Engineer: The target is a CsbD family protein from Gammaproteobacteria: MEKHQAKGKLNRLTASIKQEWGKLTDDEVSQAEGNYDELVARIQEKYGESREAIAAKLNKMKERVNS

The starting nanobody, numbered sequentially along its chain, is: QLQLVESGGGLVQAGGSMRLSCAASGSTYFSSMGWHRQAPGKQRELVAAIRFDTTIYDDSVKGRFTISRDNTKNTVYLQMNSLKVEDTAVYYCARYSYRTDGDADYWGQGTQVTVSS

Here is the predicted structure of the unmutated complex.
């Protein structure tokens, strides 16, 4: 896999998260990139979605990155 | 100030296994991380990366290498199984910057992995 393709897939994942949860700031997303639980907590704080609903959406986005 | 320190490299026979570690110090900030390698006379190439617990691997290592993260220790690992002579390289830990659209903004000093036949 070329270097740009791998970076592109990860950047599309981040962009999908920001599109789905547009109230997350760039700093909030950046601070949670290495910590899935932190990402989920920030989404719950701003949107009130359940952990299960958030996980389902994230899994769908992750599948698209690896397809 | 963020520092990345790789460890775990060395000499191993083909078919063997090795685990690399990359400890991040001087910051509690968590980012996407990856491993790159550079063989003599070649360009540095991506081996594996992790972001939001999603992993990506170069095709040459998929099924043999596993990237993982322990956030309680600010450490990223690369488990390398079924090693081949062509895996011989200096392995670098990298942190990717969200602001630079995935370009690494911090690199470790590297750890040598040598696979003998």
């Amino acid at each position: 896999m070329e270097k740009h393709q791998a970076k592109g897939k990860l950047n599309r994942l981040t962009a999908s998260i920001k599109q789905e949860w547009g109230k997350l700031t760039d700093d909030e997303v950046s601070q949670a990139e290495g910590n899935y639980d932190e990402l989920v907590a920030r989404i719950q704080e701003k949107y009130g979605e359940s952990r299960e609903a958030i996980a389902a959406k994230l899994n769908k986005m992750k599948e698209r990155v690896n397809s | 100030q963020l520092q990345l320190v790789e460890s775990g490299g060395g000499l191993v026979q083909a078919g063997g296994s090795m685990r690399l570690s990359c400890a991040a110090s001087g910051s509690t900030y968590f980012s996407s991380m990856g491993w790159h390698r550079q063989a003599p006379g070649k360009q540095r190439e991506l081996v594996a990366a992790i972001r939001f617990d999603t992993t990506i691997y170069d095709d040459s290592v998929k099924g043999r290498f596993t990237i993982s993260r322990d956030n309680t220790k600010n450490t990223v690992y690369l488990q390398m199984n079924s090693l081949k002579v062509e895996d011989t390289a200096v392995y670098y830990c990298a942190r990717y910057s969200y602001r630079t659209d995935g370009d690494a903004d911090y690199w470790g000093q590297g750890t040598q992995v040598t696979v003998s036949s």

Analyst: All structures and outcomes here are computed predictions, not measurements.

Engineer: In trial 1, does the binder replacement F52I improve complementarity with the target?

Analyst: No, predicted binding worsens. This CDR2 position trades an aromatic ring for a smaller, branched side chain. Neither design is placed reliably on the target, so contacts cannot explain the loss.

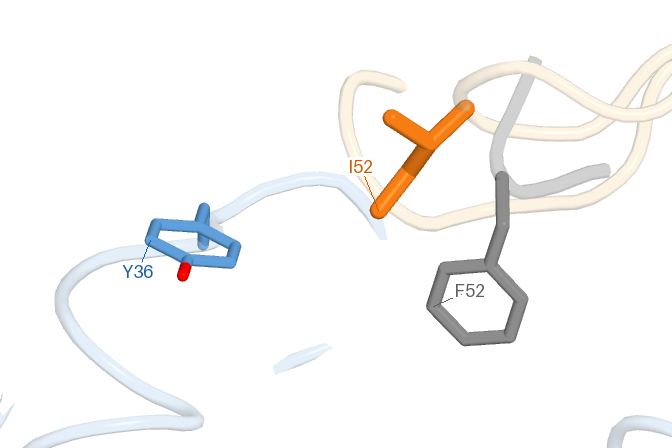
Binder F52I near target Y36, with the old binder laid onto the new pose, the old side chain gray, the new one orange and target residues blue. Dashes in these pictures mark polar contacts in a single prediction; the text goes by what most predictions agree on, which may be fewer bonds.

Engineer: Does S31Y+T54G, in trial 2, strengthen or weaken the complex?

Analyst: It weakens the modelled complex. CDR1 gains a bulky ring and CDR2 loses a side chain, but the docking is uncertain before and after, and neither replacement can be singled out.

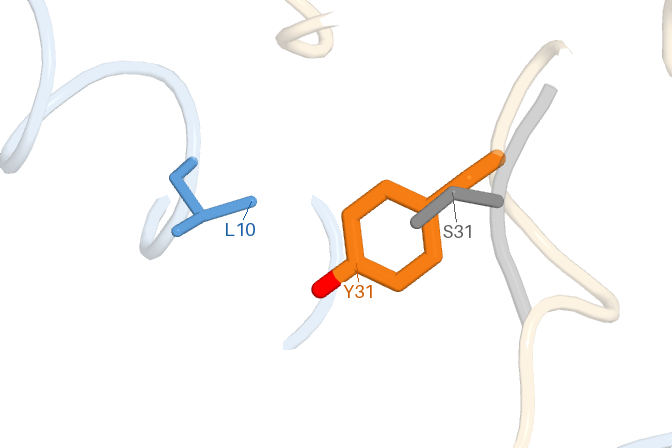
Binder S31Y near target L10, with the old binder laid onto the new pose.

Engineer: Does the I56Y variant of trial 3 enhance binding?

Analyst: No, it reduces predicted binding. An aliphatic CDR2 residue becomes a larger aromatic one, with no dependable structure to show what either touches.

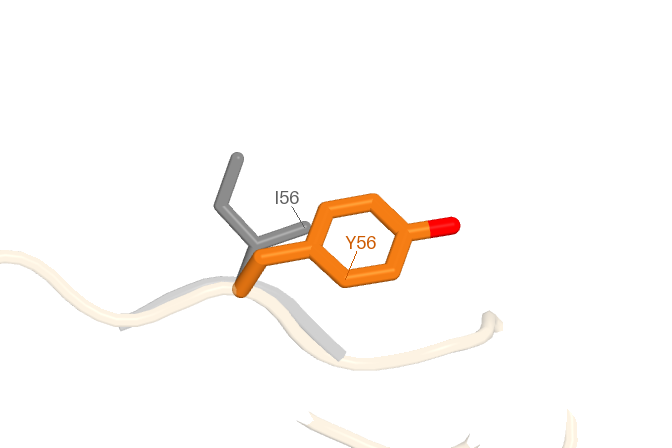
Binder I56Y, with the old binder laid onto the new pose and no target residue close enough to draw.

Engineer: Is D58M+D101Q, in trial 4, a stronger binder than the running best?

Analyst: No, it is predicted to be weaker. CDR2 and CDR3 each lose a negative charge, and how the binder sits remains unresolved.

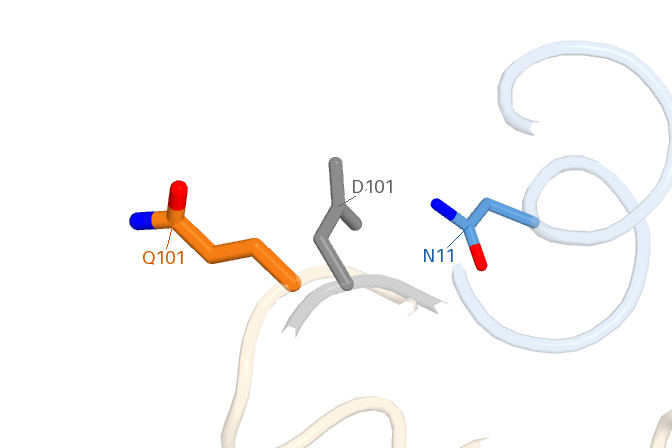
Binder D101Q near target N11.

Engineer: Does R51H+T54S improve the fit in trial 5?

Analyst: No, computed binding worsens. CDR2 gives up a long, positively charged side chain and a methyl group, but the models are too uncertain to supply a reason.

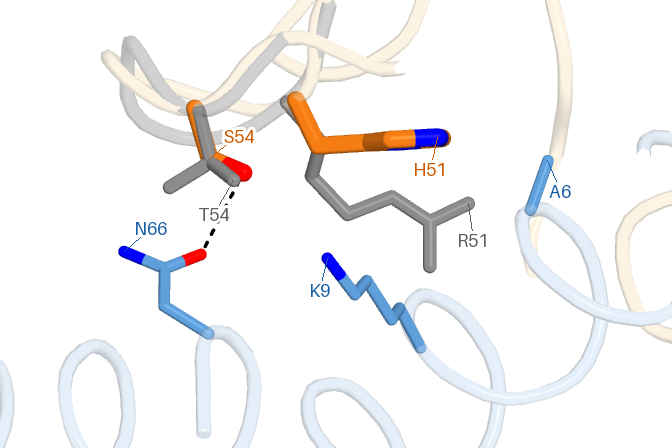
Binder R51H+T54S near target A6, K9 and N66, with the old binder laid onto the new pose.

Engineer: In trial 6, does Y29L strengthen or weaken the complex?

Analyst: It is predicted to weaken it. Leucine removes a ring and a hydroxyl from CDR1, and neither residue has partners that can be assigned.

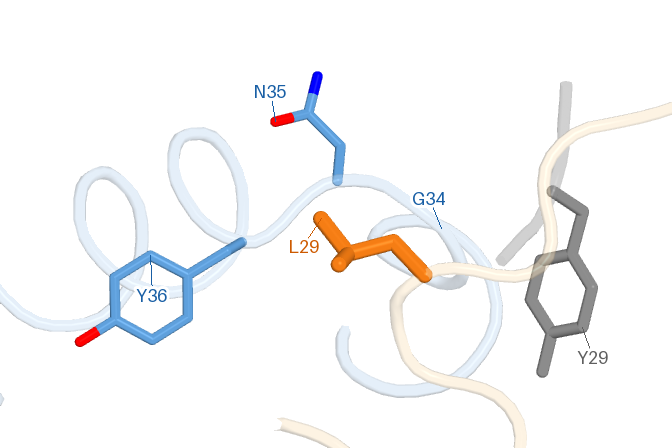
Binder Y29L near target G34, N35 and Y36, with the old binder laid onto the new pose.

Engineer: Does F52M enhance binding in trial 7?

Analyst: No, expected binding falls. Methionine keeps this CDR2 site hydrophobic but is more flexible than phenylalanine. Without a settled pose, the cause stays open.

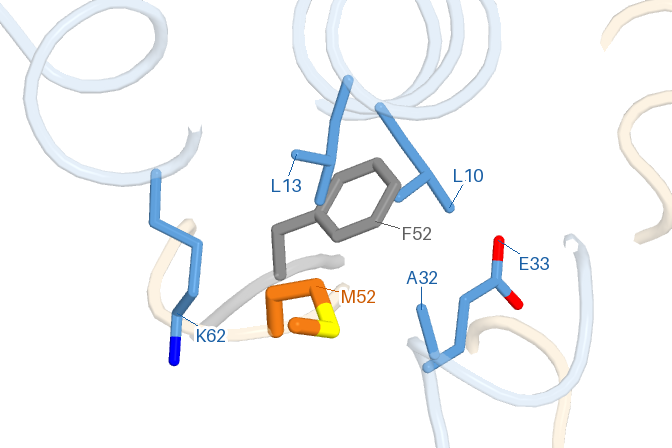
Binder F52M near target L10, L13, E33 and K62, with the old binder laid onto the new pose.

Engineer: Is F52I+I56T, in trial 8, stronger than the running best?

Analyst: No, it is modelled as weaker. Both replacements reduce the hydrophobic surface of CDR2, though again there are no trustworthy contacts. The starting design remains the running best.

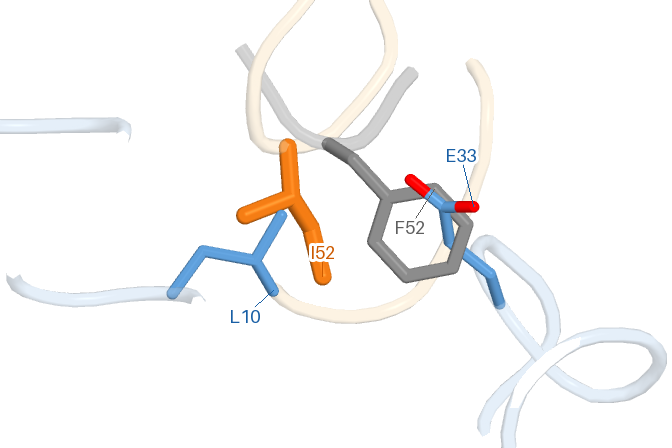
Binder F52I near target L10 and E33, with the old binder laid onto the new pose.

Engineer: Does T54I+D101Y improve complementarity in trial 9?

Analyst: Yes, predicted binding improves greatly, and both replacements are carried forward. The previously uncertain pose is now well defined. In CDR2, I54 rests against target L13, L58 and K62, while Y101 in CDR3 lies along target N11, T14, A15 and K18. Isoleucine plausibly suits those leucines better than polar threonine, and tyrosine offers the helix a broad face that aspartate lacks. This trial cannot divide the credit between them.

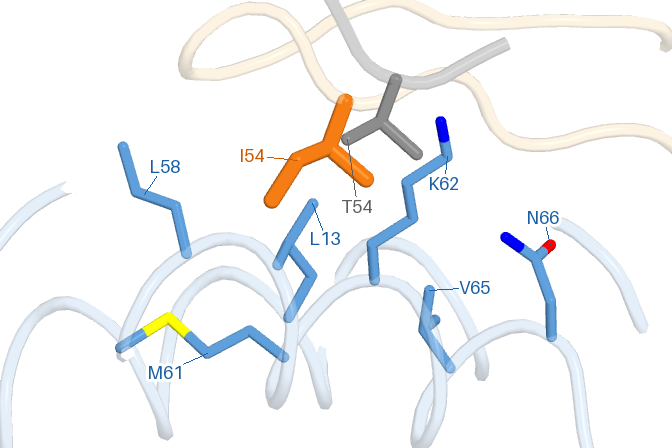
Binder T54I near target L13, L58, M61 and K62.

Engineer: Does F52I+I56D, in trial 10, strengthen or weaken that complex?

Analyst: It sharply weakens the predicted complex. In the running best, binder F52 nestles among target I17, W21, V29, E33, L39 and L58, with a backbone hydrogen bond to E33. Binder I56 meets target K9, L10, L13 and V65. The variant has no reliable placement. Removing the ring and putting a charge beside leucines could each be costly.

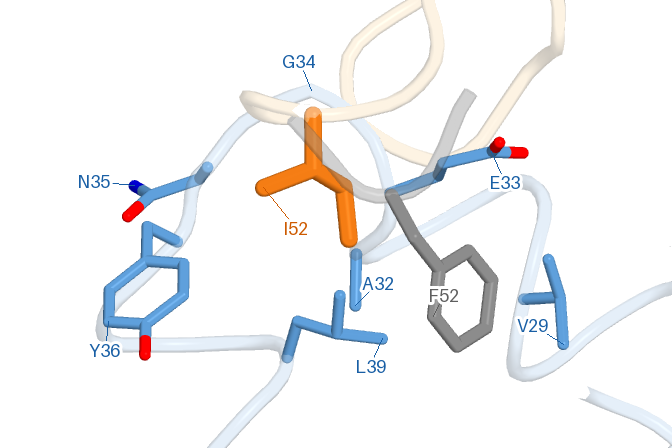
Binder F52I near target V29, E33 and L39, with the variant laid onto the earlier design's pose.

Engineer: Does the D53G variant of trial 11 enhance binding?

Analyst: Yes, it enhances predicted binding and becomes the running best. In CDR2, D53 only grazes target Y36, and glycine makes no consistent contact, so contacts do not explain the gain. Perhaps added backbone freedom, or the loss of a charge, helps the binder's neighbouring F52 and I54 settle.

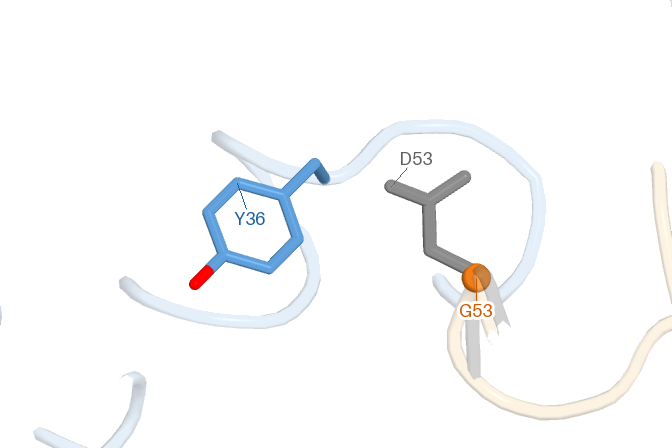
Binder D53G near target Y36.

Engineer: Trial 12 puts F52I+I56T on this background. Is it stronger than the running best?

Analyst: No, it is predicted to be far weaker. Beforehand, binder F52 has the same partners plus target L24, and binder I56 still meets target K9, L10, L13 and V65. Afterwards, the docking is uncertain. The smaller side chains probably cover these largely hydrophobic patches less well, though their effects are not separated here.

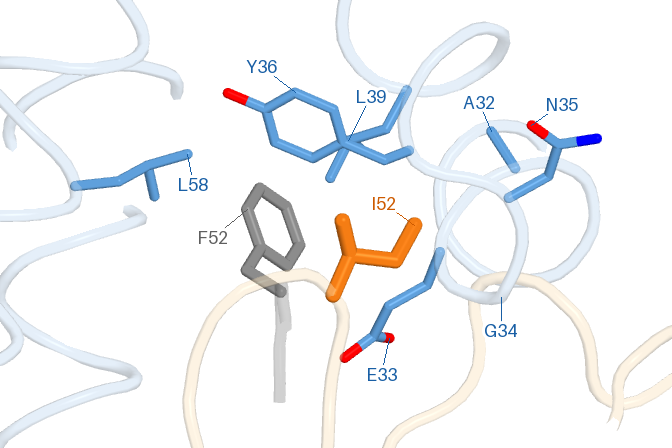
Binder F52I near target E33, L39 and L58, with the variant laid onto the earlier design's pose.

Engineer: In trial 13, does F52R improve the fit at the interface?

Analyst: No, computed binding worsens greatly, and no dependable pose remains. The binder's phenylalanine sits among target I17, W21, L24, V29, L39 and L58. Arginine would bring a charge into that nonpolar pocket, a cost that nearby target E33 apparently cannot repay.

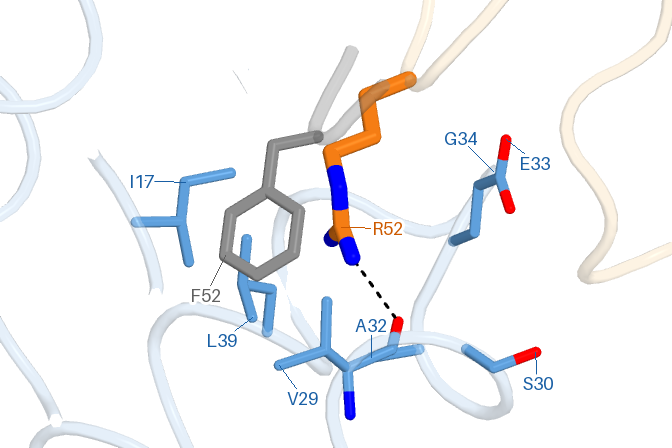
Binder F52R near target I17, V29, E33 and L39.

Engineer: Does R51F+Y101D strengthen or weaken the complex in trial 14?

Analyst: It weakens the modelled complex severely. Binder R51, in CDR2, lies against target L10, L13 and I17, hydrogen-bonds to T14 and forms a salt bridge with E33. Phenylalanine touches target L10, L13, T14 and I17 but makes neither polar bond. Binder D101 gains a salt bridge to target K18 in place of the tyrosine's broad packing.

Elsewhere, binder L46 loses contact with target K7, and the backbone hydrogen bond of binder G102 moves from target N11 to K7. The new contacts seem poor compensation, but either replacement could drive the loss.

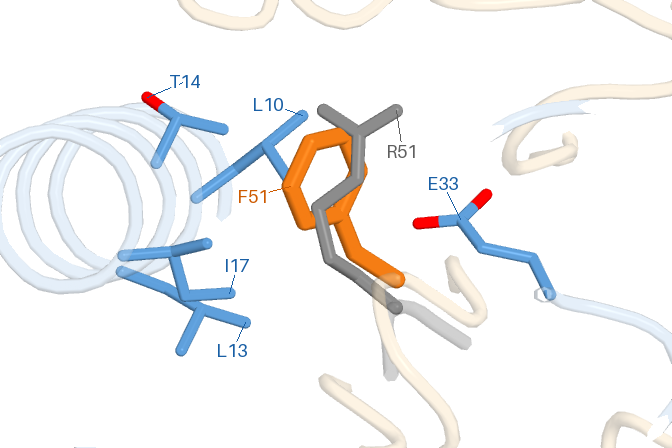
Binder R51F near target L10, L13, T14, I17 and E33.

Engineer: Does F52I alone enhance binding of the running best in trial 15?

Analyst: No, it greatly reduces predicted binding. Of the ring's partners, isoleucine keeps only target I17 and L39, and the backbone hydrogen bond to target E33 disappears. Binder D59 also loses a hydrogen bond to target Q5. With the replacement isolated, hydrophobicity alone looks insufficient: the pocket seems to need the ring's size and shape.

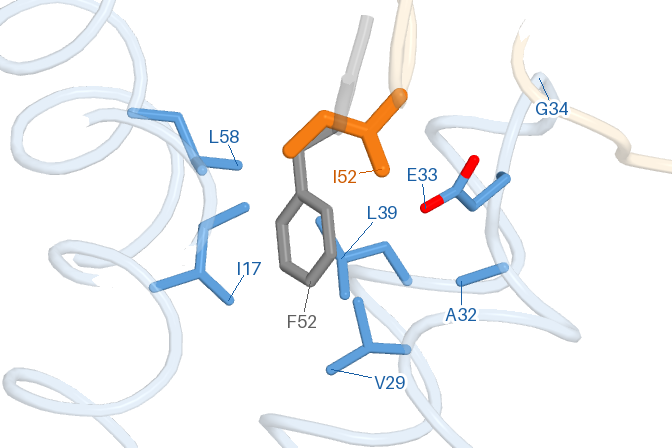
Binder F52I near target I17, V29, E33, L39 and L58.

Engineer: Is I54V+T100D, in trial 16, a stronger binder than the running best?

Analyst: No, it is expected to be much weaker. Binder I54 touches target L13, L58 and K62, whereas T100 in CDR3 has no lasting contact. The variant cannot be placed with confidence. Valine may be too short for that patch, but the new charge could also disturb CDR3, so the missing carbon cannot be blamed on its own.

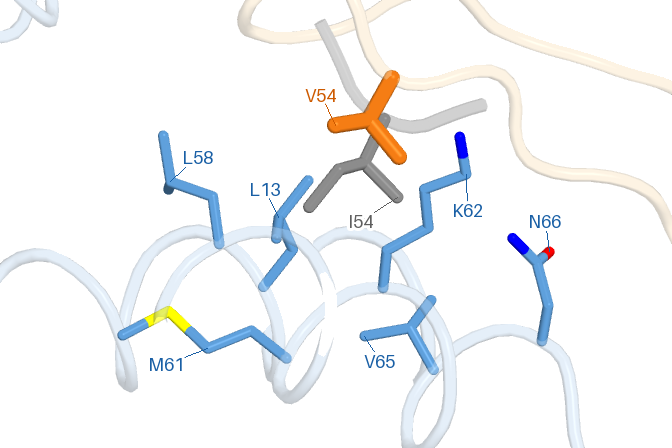
Binder I54V near target L13, L58, M61 and K62.

Engineer: Does R51V improve complementarity in trial 17?

Analyst: No, predicted binding is far worse. Valine retains only target L13, giving up the arginine's packing against L10 and I17 and its bonds to T14 and E33. Binder L46, F52 and Y101 also lose packing against target K7, E33 and N11, respectively. Binder D58 newly touches target A6, and the binder's G102 backbone bonds to target K7, apparently without making up the difference. Arginine likely supplies both reach and polar bonds that hold the surrounding interface in register.

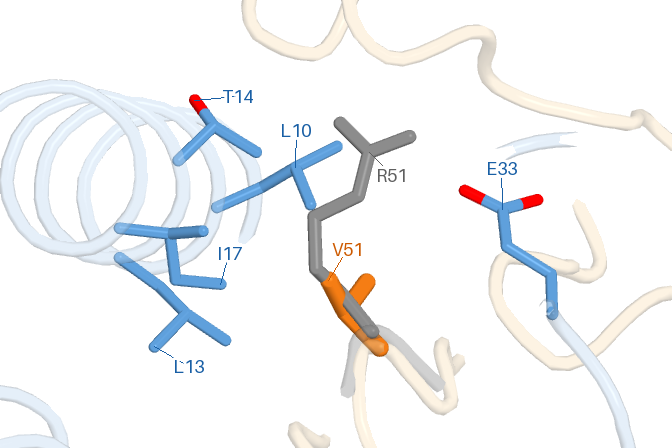
Binder R51V near target L10, L13, T14, I17 and E33.

Engineer: In trial 18, does I54D+I56D strengthen or weaken the complex?

Analyst: It greatly weakens the computed complex, leaving the pose unresolved. Together, these CDR2 isoleucines cover target L10, L13, L58 and V65, along with K9 and K62. Burying short, charged aspartates against that surface is probably unfavourable despite the nearby lysines, although their separate costs are unknown.

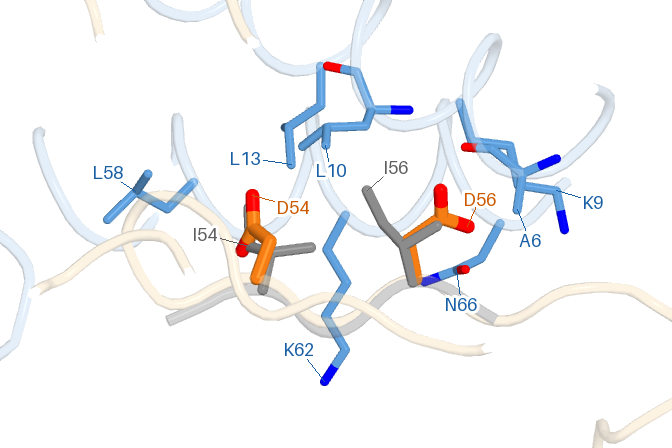
Binder I54D+I56D near target K9, L10, L13, L58 and K62, with the variant laid onto the earlier design's pose.

Engineer: Which design ranks best overall?

Analyst: The one carrying D53G+T54I+D101Y, which has a confidently modelled interface and is predicted to bind far better than the start: QLQLVESGGGLVQAGGSMRLSCAASGSTYFSSMGWHRQAPGKQRELVAAIRFGITIYDDSVKGRFTISRDNTKNTVYLQMNSLKVEDTAVYYCARYSYRTYGDADYWGQGTQVTVSS

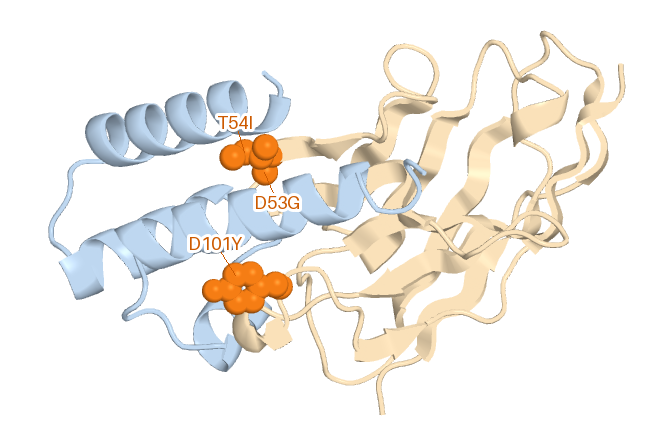
The whole final complex, with the target pale blue, the binder pale orange and side chains that differ from the start as orange spheres.

Engineer: What does this target want from a binder?

Analyst: The predictions favor a CDR2 that covers the hydrophobic faces of the target's helices. At binder position 52, they prefer phenylalanine in the pocket around target I17, W21, V29 and L39. At 51, they prefer arginine, which combines packing with bonds to target T14 and E33, and at 53, glycine over aspartate. They also favor isoleucines at binder 54 and 56, around target L13, and tyrosine at binder 101, along target N11 to K18, though that evidence comes mostly from paired replacements.

Around this core, binder Y98 packs against target I17, K18, L24, D26 and V29, and framework L46 against target A6, K7 and L10. Binder D59, R99 and D103 form modelled salt bridges with target K9, D26 and K7, respectively. No trial varies these positions.

The predictions argue against shrinking or charging binder F52, giving up the reach and polar bonds of R51, or putting small polar or acidic side chains at 54 and 56.